Side-chain replacements in a minibinder against an Arc-like domain protein

The target is an Arc-like DNA binding domain-containing protein from Lactobacillaceae.

Target sequence: MTQDEKMTSFLFRLSKDLKQKLEKRAQLENKSVNATLQEIVSVTLKDPPKQVEQGSLEQRNFLGHKVAGKEIDQINGLVSIKGIYYRYLIEGNQLVNENIDYIVIEAVGNIITLRPLTT

Starting binder sequence: SNAQVQQQALNLVRTAEEYLENPGDKEEARRLVRLFKRYIRAYKRSGRVTPEMIRRLEEALARLERLAQ

Structure prediction before any mutation:
């Protein structure tokens, strides 16, 4: 019964910073690095693949993020938030004003809603 | 001008098309339905998007509503 497990190996290359984080976690949990990595991978793979909505945890963390009107790409209809490009909507069906800031008030999938910050 | 608002409406259409190709759960579909209803109402009121764009938005909304049920 205990010999049914098949093991394989492959070369896994990672940054020094990521390796250090992995080693730190292994130490805190009293595990080998290999066992720690297997657990992380196993737990992550039990969940279904993240969809655009599950990436939403990072999008929801962006609620309240400020965007300068000059940084909105009006020609392509895009804005960058933390290196990810989103389609945008302006609350109230308004035009982009390059002289004001906007705030993210809603994000669904890869589209966000920007509220003008006006005085 | 109208071109900026038309581009924003196109953003909605493209978002729906991408979602429909790889749908999420029903709650995400419901969020998209609420978003679409709000913006379609605003676009109809303002008149800043073409009737063809309104038709595309309403068609996308109907498809999203079936997923959200």
């Amino acid at each position: 019964m205990t010999q049914d497990e098949k093991m394989t190996s492959f070369l896994f290359r990672l940054s020094k910073d990521l390796k250090q984080k992995l080693e730190k976690r292994a130490q805190l949990e009293n595990k080998s690095v290999n066992a720690t990595l297997q657990e992380i991978v196993s737990v992550t793979l039990k969940d279904p693949p993240k969809q655009v909505e599950q990436g939403s945890l990072e999008q929801r963390n962006f609620l309240g993020h400020k965007v300068a009107g000059k940084e909105i790409d009006q020609i392509n209809g895009l804005v960058s938030i933390k290196g990810i490009y989103y389609r945008y909507l302006i609350e109230g069906n308004q035009l982009v004003n390059e002289n004001i800031d906007y705030i993210v008030i809603e994000a669904v999938g890869n589209i966000i809603t920007l509220r003008p910050l006006t005085t | 001008s109208n071109a900026q608002v038309q581009q924003q409406a196109l953003n909605l259409v493209r978002t729906a098309e991408e979602y429909l190709e790889n749908p999420g759960d029903k709650e995400e579909a419901r969020r998209l339905v609420r978003l679409f209803k709000r913006y379609i109402r605003a676009y109809k009121r303002s008149g800043r998007v073409t009737p063809e764009m309104i038709r595309r938005l309403e068609e996308a909304l109907a498809r999203l509503e079936r997923l959200a049920q």

Everything said here about structures and binding outcomes comes from computational prediction rather than measurement.

1. Predicted binding by the T15E+L35N variant falls far behind that of the starting design, which remains the running best. Originally, T15 in binder helix 1 hydrogen-bonds to target N110 and rests against I111, while L35 in helix 2 sits on target L89. The variant cannot be placed reliably on the target. Putting a charge and an amide against hydrophobic side chains is probably costly, but the two effects can't be separated.

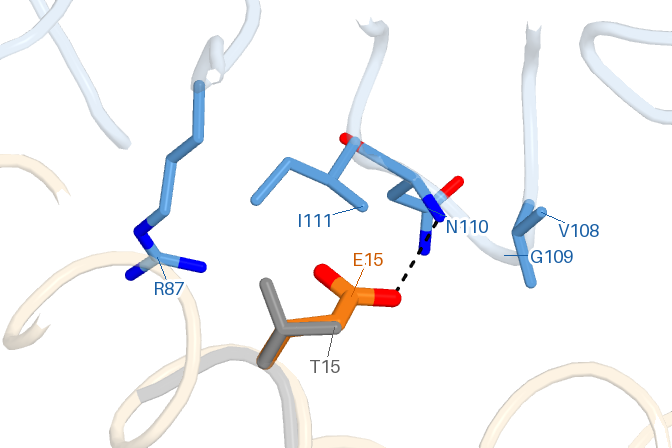
T15E, with the old side chain in gray, the new one in orange and target residues, including N110 and I111, in blue. Here and below, any dashes link polar atoms that lie close in one sampled model; the description keeps to bonds found in a majority of the models.

2. Once N11H+G24I is in the sequence, affinity is expected to be lower. Binder N11, in helix 1, hydrogen-bonds to the target backbone at G77 and Y88 and leans on R87. Histidine bonds instead to the backbone of target Q74, I75 and G77, and the binder shifts, losing its Q4 bonds to target Q74 and V96. Binder loop position 24 has no consistent contact either way, so histidine is the likelier cause.

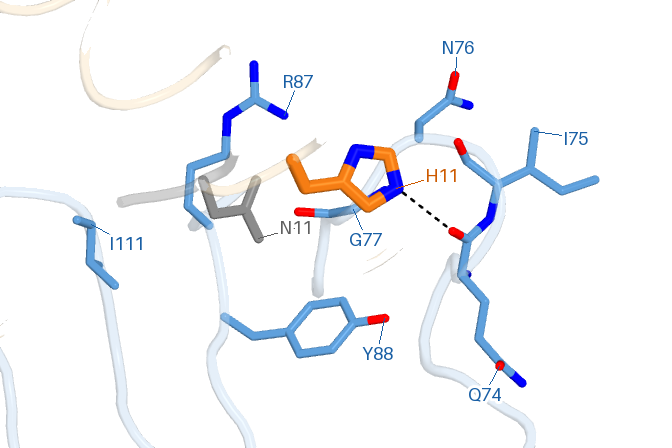
N11H beside target Q74, I75, G77 and Y88.

3. Q8W is likely a setback for binding. Binder Q8, in helix 1, lies along target strand residues Y88, L89 and I90, hydrogen-bonding to the I90 backbone. Tryptophan reaches the target's N93 to L95 loop but gives up that bond and the L89 contact. The added surface apparently doesn't compensate for a well-placed amide.

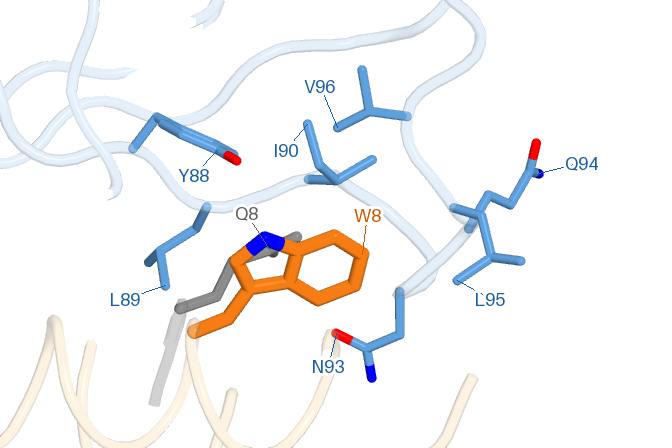
Q8W with target Y88, I90, N93 and L95.

4. What E18D does, according to the prediction, is boost binding, and it joins the running best. Either acid at this helix 1 position forms a salt bridge with target R87 and a hydrogen bond to N110, so the contacts don't explain the gain. Possibly the shorter aspartate gives up less flexibility to hold the same partners.

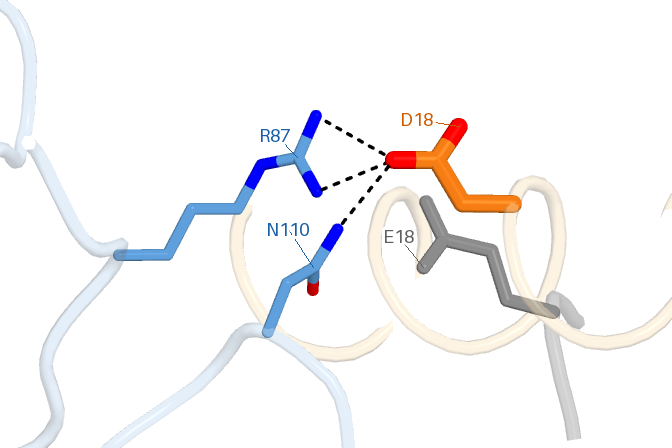
E18D next to target R87 and N110.

5. Following E28M, modelled binding is essentially unaltered, so the replacement isn't kept. Binder E28, in helix 2, hydrogen-bonds to the backbone of target G109. Methionine instead nestles against target V108 and G109, and binder R31 gains a bond to the target's A107 backbone. It looks like an even trade.

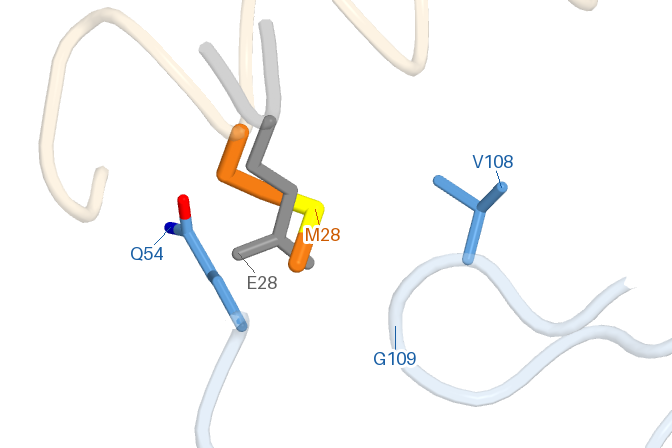
E28M near target V108 and G109.

6. The computed verdict on N11T: strongly affinity-reducing. Threonine still touches target R87 but makes neither of asparagine's backbone bonds to G77 and Y88. Binder Q8 also loses touch with target L89. A short, branched side chain presumably cannot reach the backbone groups that the amide bridges.

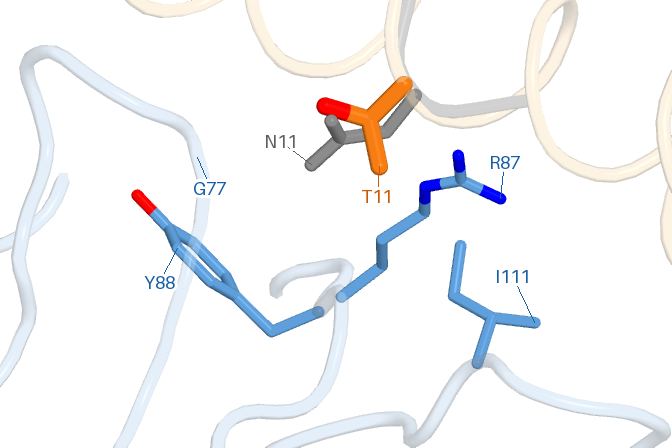
N11T with target G77, R87 and Y88, the old binder overlaid on the new pose.

7. Binding by the Q7W variant is predicted to trail that of the running best by a wide margin. Binder Q7, in helix 1, fits against target G77, whereas tryptophan only grazes I75. Binder R14 also ends up close to target R87, positive against positive. The ring may be too bulky for a close approach to glycine.

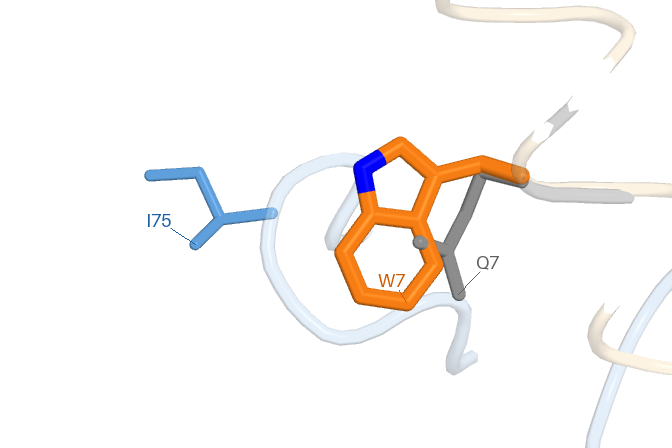
Q7W and target I75, with the old binder superimposed on the new pose.

8. With L35F in the sequence, predicted affinity is lower. Leucine contacts target L89, and phenylalanine extends that to E106, V108 and I111. Binder Y39 gains a hydrogen bond to target T113, while binder E28 loses its bond to G109. More contact doesn't help here, perhaps because the ring crowds a patch that leucine already fits.

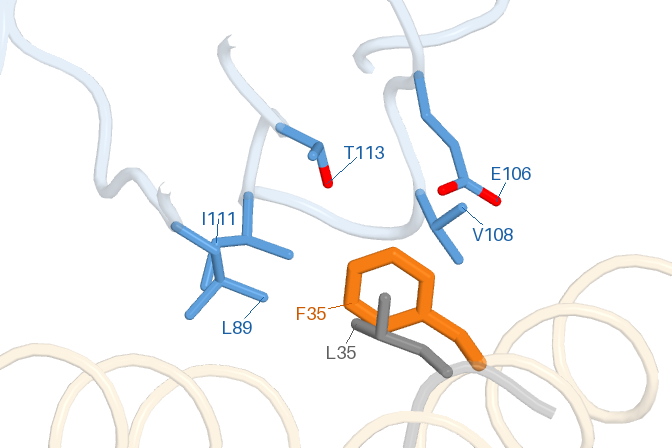
L35F among target L89, E106, V108 and I111.

9. N11H+L32G is likely a step backward for affinity. Histidine now merely rests on target G77, without asparagine's backbone bonds. In helix 2, glycine removes the leucine side chain that covered target V108, leaving only a glancing contact. The binder shifts and its Q4 hydrogen bonds disappear again. Either replacement could contribute, and glycine also tends to destabilize helices.

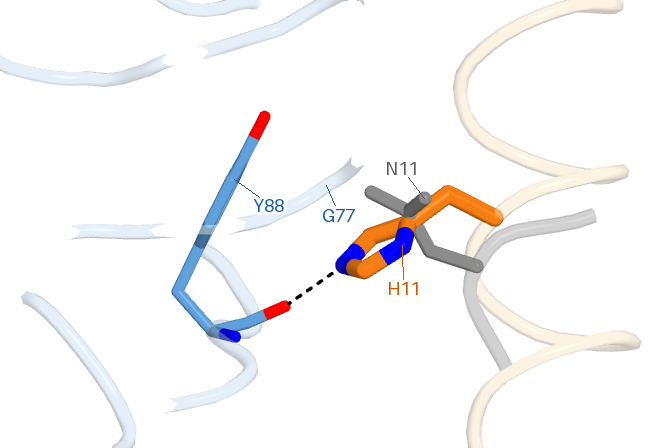
N11H by target G77 and Y88, the old binder laid over the new pose.

10. What L35W+Y39H does, basically, is sharply reduce predicted binding. Both helix 2 positions keep their contact with target L89, and tryptophan adds V108, I111 and a hydrogen bond to E106. As with L35F, binder E28 loses its bond to target G109. The contacts don't account for so large a drop, though excess bulk at 35 or a more polar ring at 39 might.

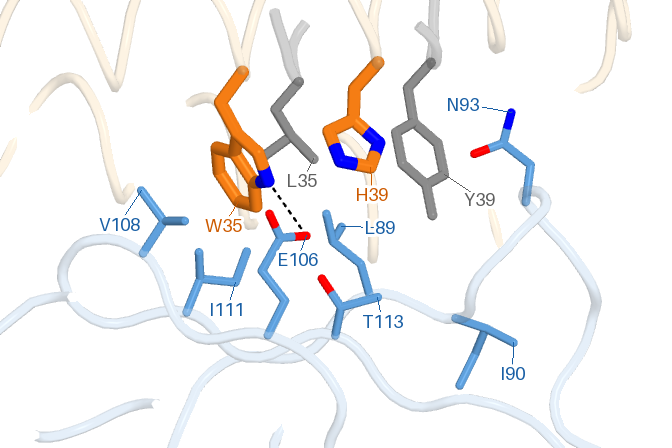
L35W+Y39H facing target L89, E106, V108 and I111.

11. Following Q8H+R48L, computed binding is about the same, and the running best stands. Histidine leaves the target's Y88 to I90 strand for L95 and V96. Binder loop residue R48 hydrogen-bonds to the target's N93 backbone, but leucine finds no lasting partner. The binder shifts, and new bonds from its Q7 and N11 to the target backbone at I75 and Q74 may offset the losses.

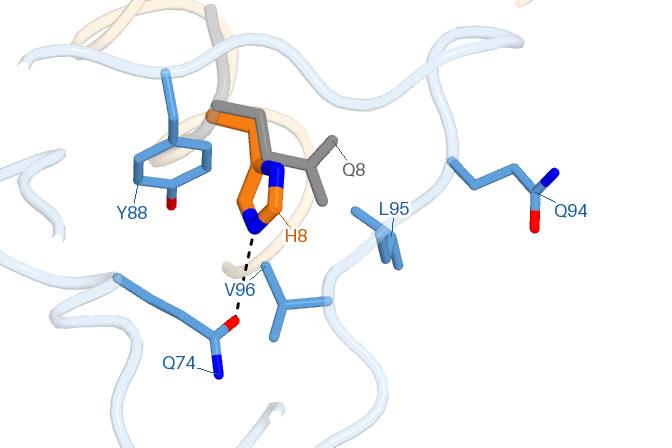
Q8H with target Y88, L95 and V96, the old binder overlaid on the new pose.

12. The prediction for N2S: affinity-neutral, so it isn't carried forward. Neither asparagine nor serine makes a persistent target contact from this spot at the start of helix 1, which probably explains the indifference.

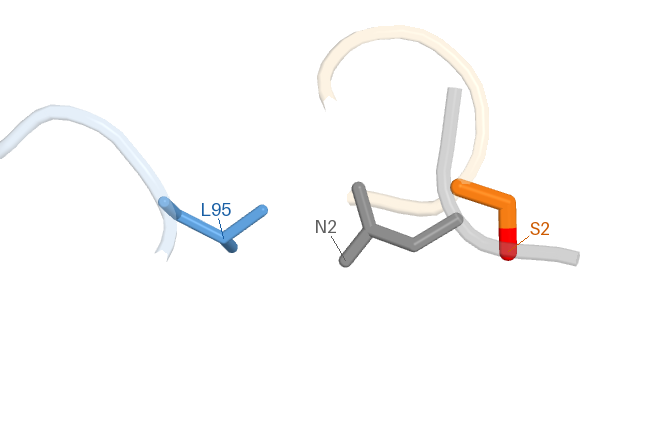
N2S shown with target L95.

13. Modelled binding by the A42L variant surpasses that of the running best, so it takes over, carrying E18D with it. Binder A42, in helix 2, has a backbone hydrogen bond to target N93. Leucine instead lays its side chain against target G92 and N93. The gain plausibly comes from covering loop surface that a methyl group can't reach.

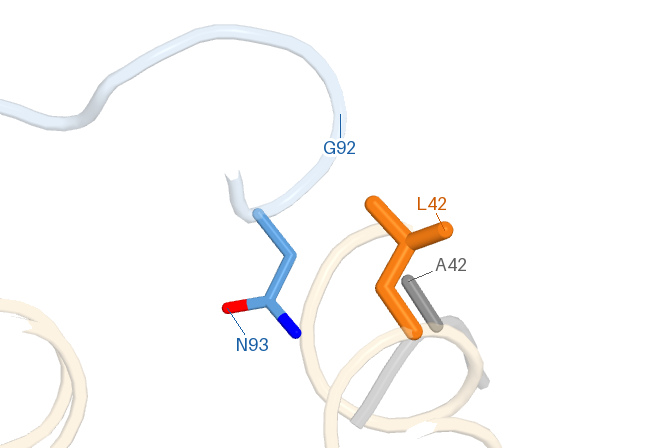
A42L alongside target G92 and N93.

14. Once E28M is added to this new background, affinity is expected to be roughly unchanged. Glutamate here only brushes target V108 and G109, and methionine engages both more fully. Binder L35 gains contact with target V108 while binder R31 loses it. These changes seem to cancel, and E28 stays.

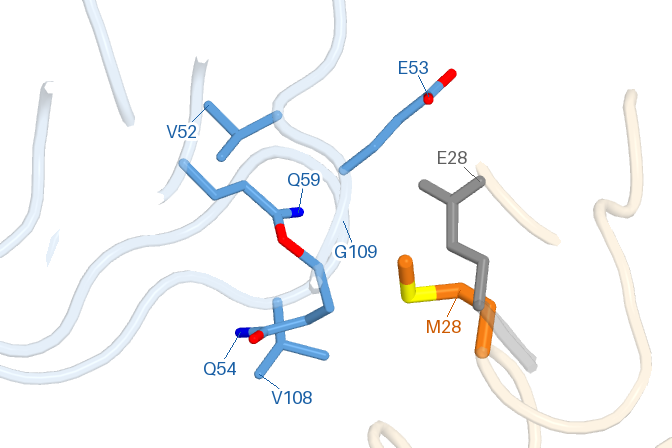
E28M with target Q54, V108 and G109.

15. T15L+R31Q is likely a major setback for binding. Leucine keeps threonine's contact with target I111 but has no hydroxyl to bond with N110. In helix 2, glutamine drops arginine's contact with target V108, and binder L12 also comes off target I111. Together with the first variant, this suggests that position 15 suits a small polar residue, though neither variant tests it alone.

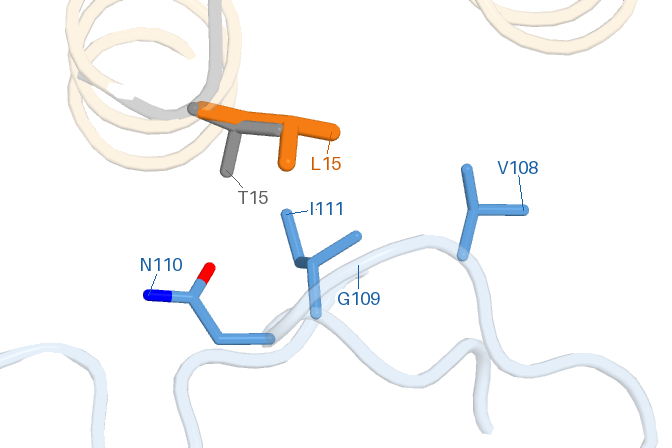
T15L near target N110 and I111, with the old binder superimposed on the new pose.

16. What N11L+D18V does in the model is greatly reduce binding, leaving no dependable bound arrangement to inspect. These hydrocarbon side chains can reproduce neither binder N11's bonds to the target's G77 and Y88 backbone nor binder D18's links to target R87 and N110. Losing both polar anchors is the probable cause.

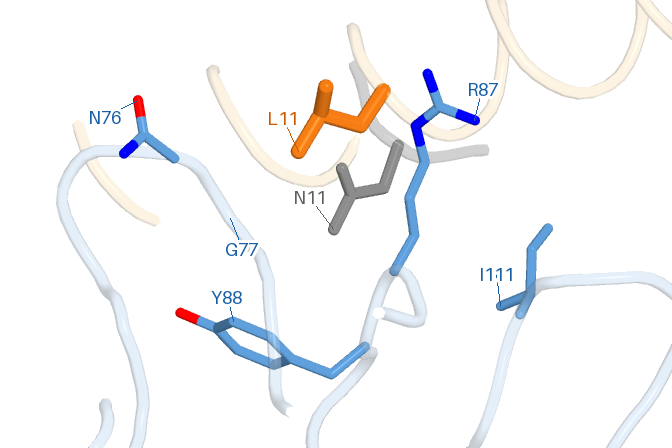
N11L with target G77, R87 and Y88.

17. Following S1N, predicted binding is practically unaltered, and serine stays. Both residues just skim target L95 from the binder's N-terminus, so there appears to be little to gain or lose.

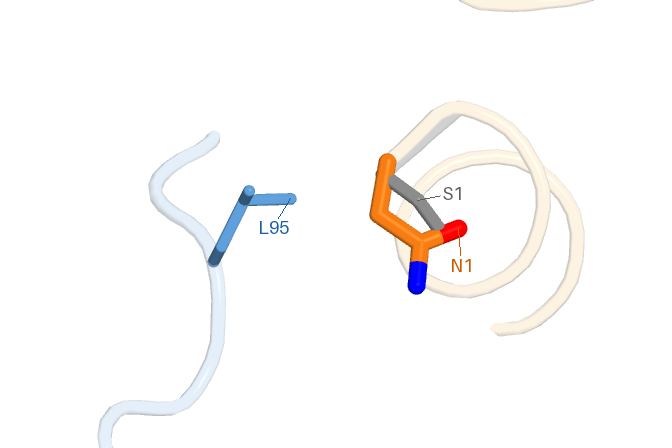
S1N next to target L95.

18. The computed verdict on Y39F+Y43S: affinity-enhancing, and both helix 2 replacements are kept. Phenylalanine stays on target L89 but drops tyrosine's hydrogen bond to the I90 backbone. At 43, a ring lying against target N93 gives way to a serine that hydrogen-bonds to it. Binder N11 trades its backbone partner Y88 for target N76, binder T15 gains a bond to target R87, and binder R48 settles against target L95. The smaller side chains may let the helices seat better, but neither can be credited alone.

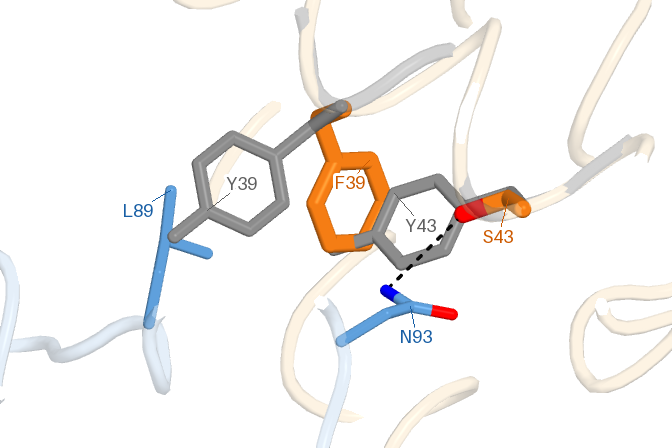
Y39F+Y43S with target L89 and N93, the old binder laid over the new pose.

The overall best is E18D+Y39F+A42L+Y43S, which has a confidently modelled interface and is predicted to bind far better than the starting design.

Final binder sequence: SNAQVQQQALNLVRTAEDYLENPGDKEEARRLVRLFKRFIRLSKRSGRVTPEMIRRLEEALARLERLAQ

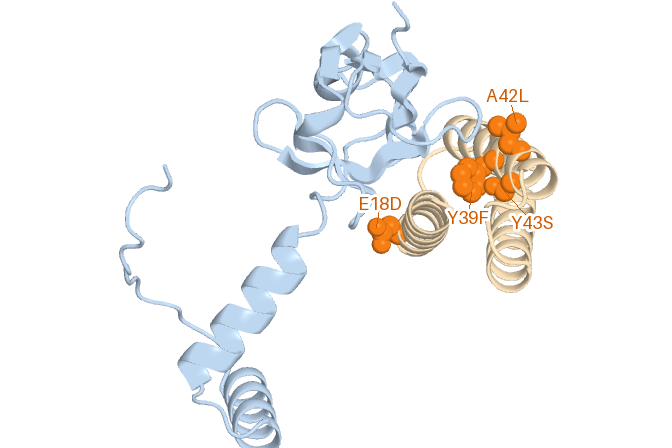
The final complex, with the target pale blue, the binder pale orange and the side chains that differ from the start as orange spheres.

So what does this target want? Along binder helix 1, the predictions favor polar side chains that reach target backbone: Q4 for V96, Q8 for I90, and especially N11 for the region around G77. Every variant that replaces N11 fares worse. Binder L12 covers target L89 and I111, while a small hydroxyl at 15 and a short acid at 18 serve target R87 and N110.

Along helix 2, they favor moderately sized hydrophobic residues: binder L32 on target V108, L35 and F39 on target L89, and L42 on target G92 and N93. Around these, binder R38 pairs with target E106, and binder S43, S46 and R48 hydrogen-bond to target N93. Binder positions 1, 2 and 28 tolerate the replacements tried.

The predictions argue against tryptophan at binder position 7 or 8, an aromatic ring at 35, and removing the polar groups at 11, 15 and 18. Paired replacements also cast doubt on glutamate at 15, glycine at 32 and asparagine at 35.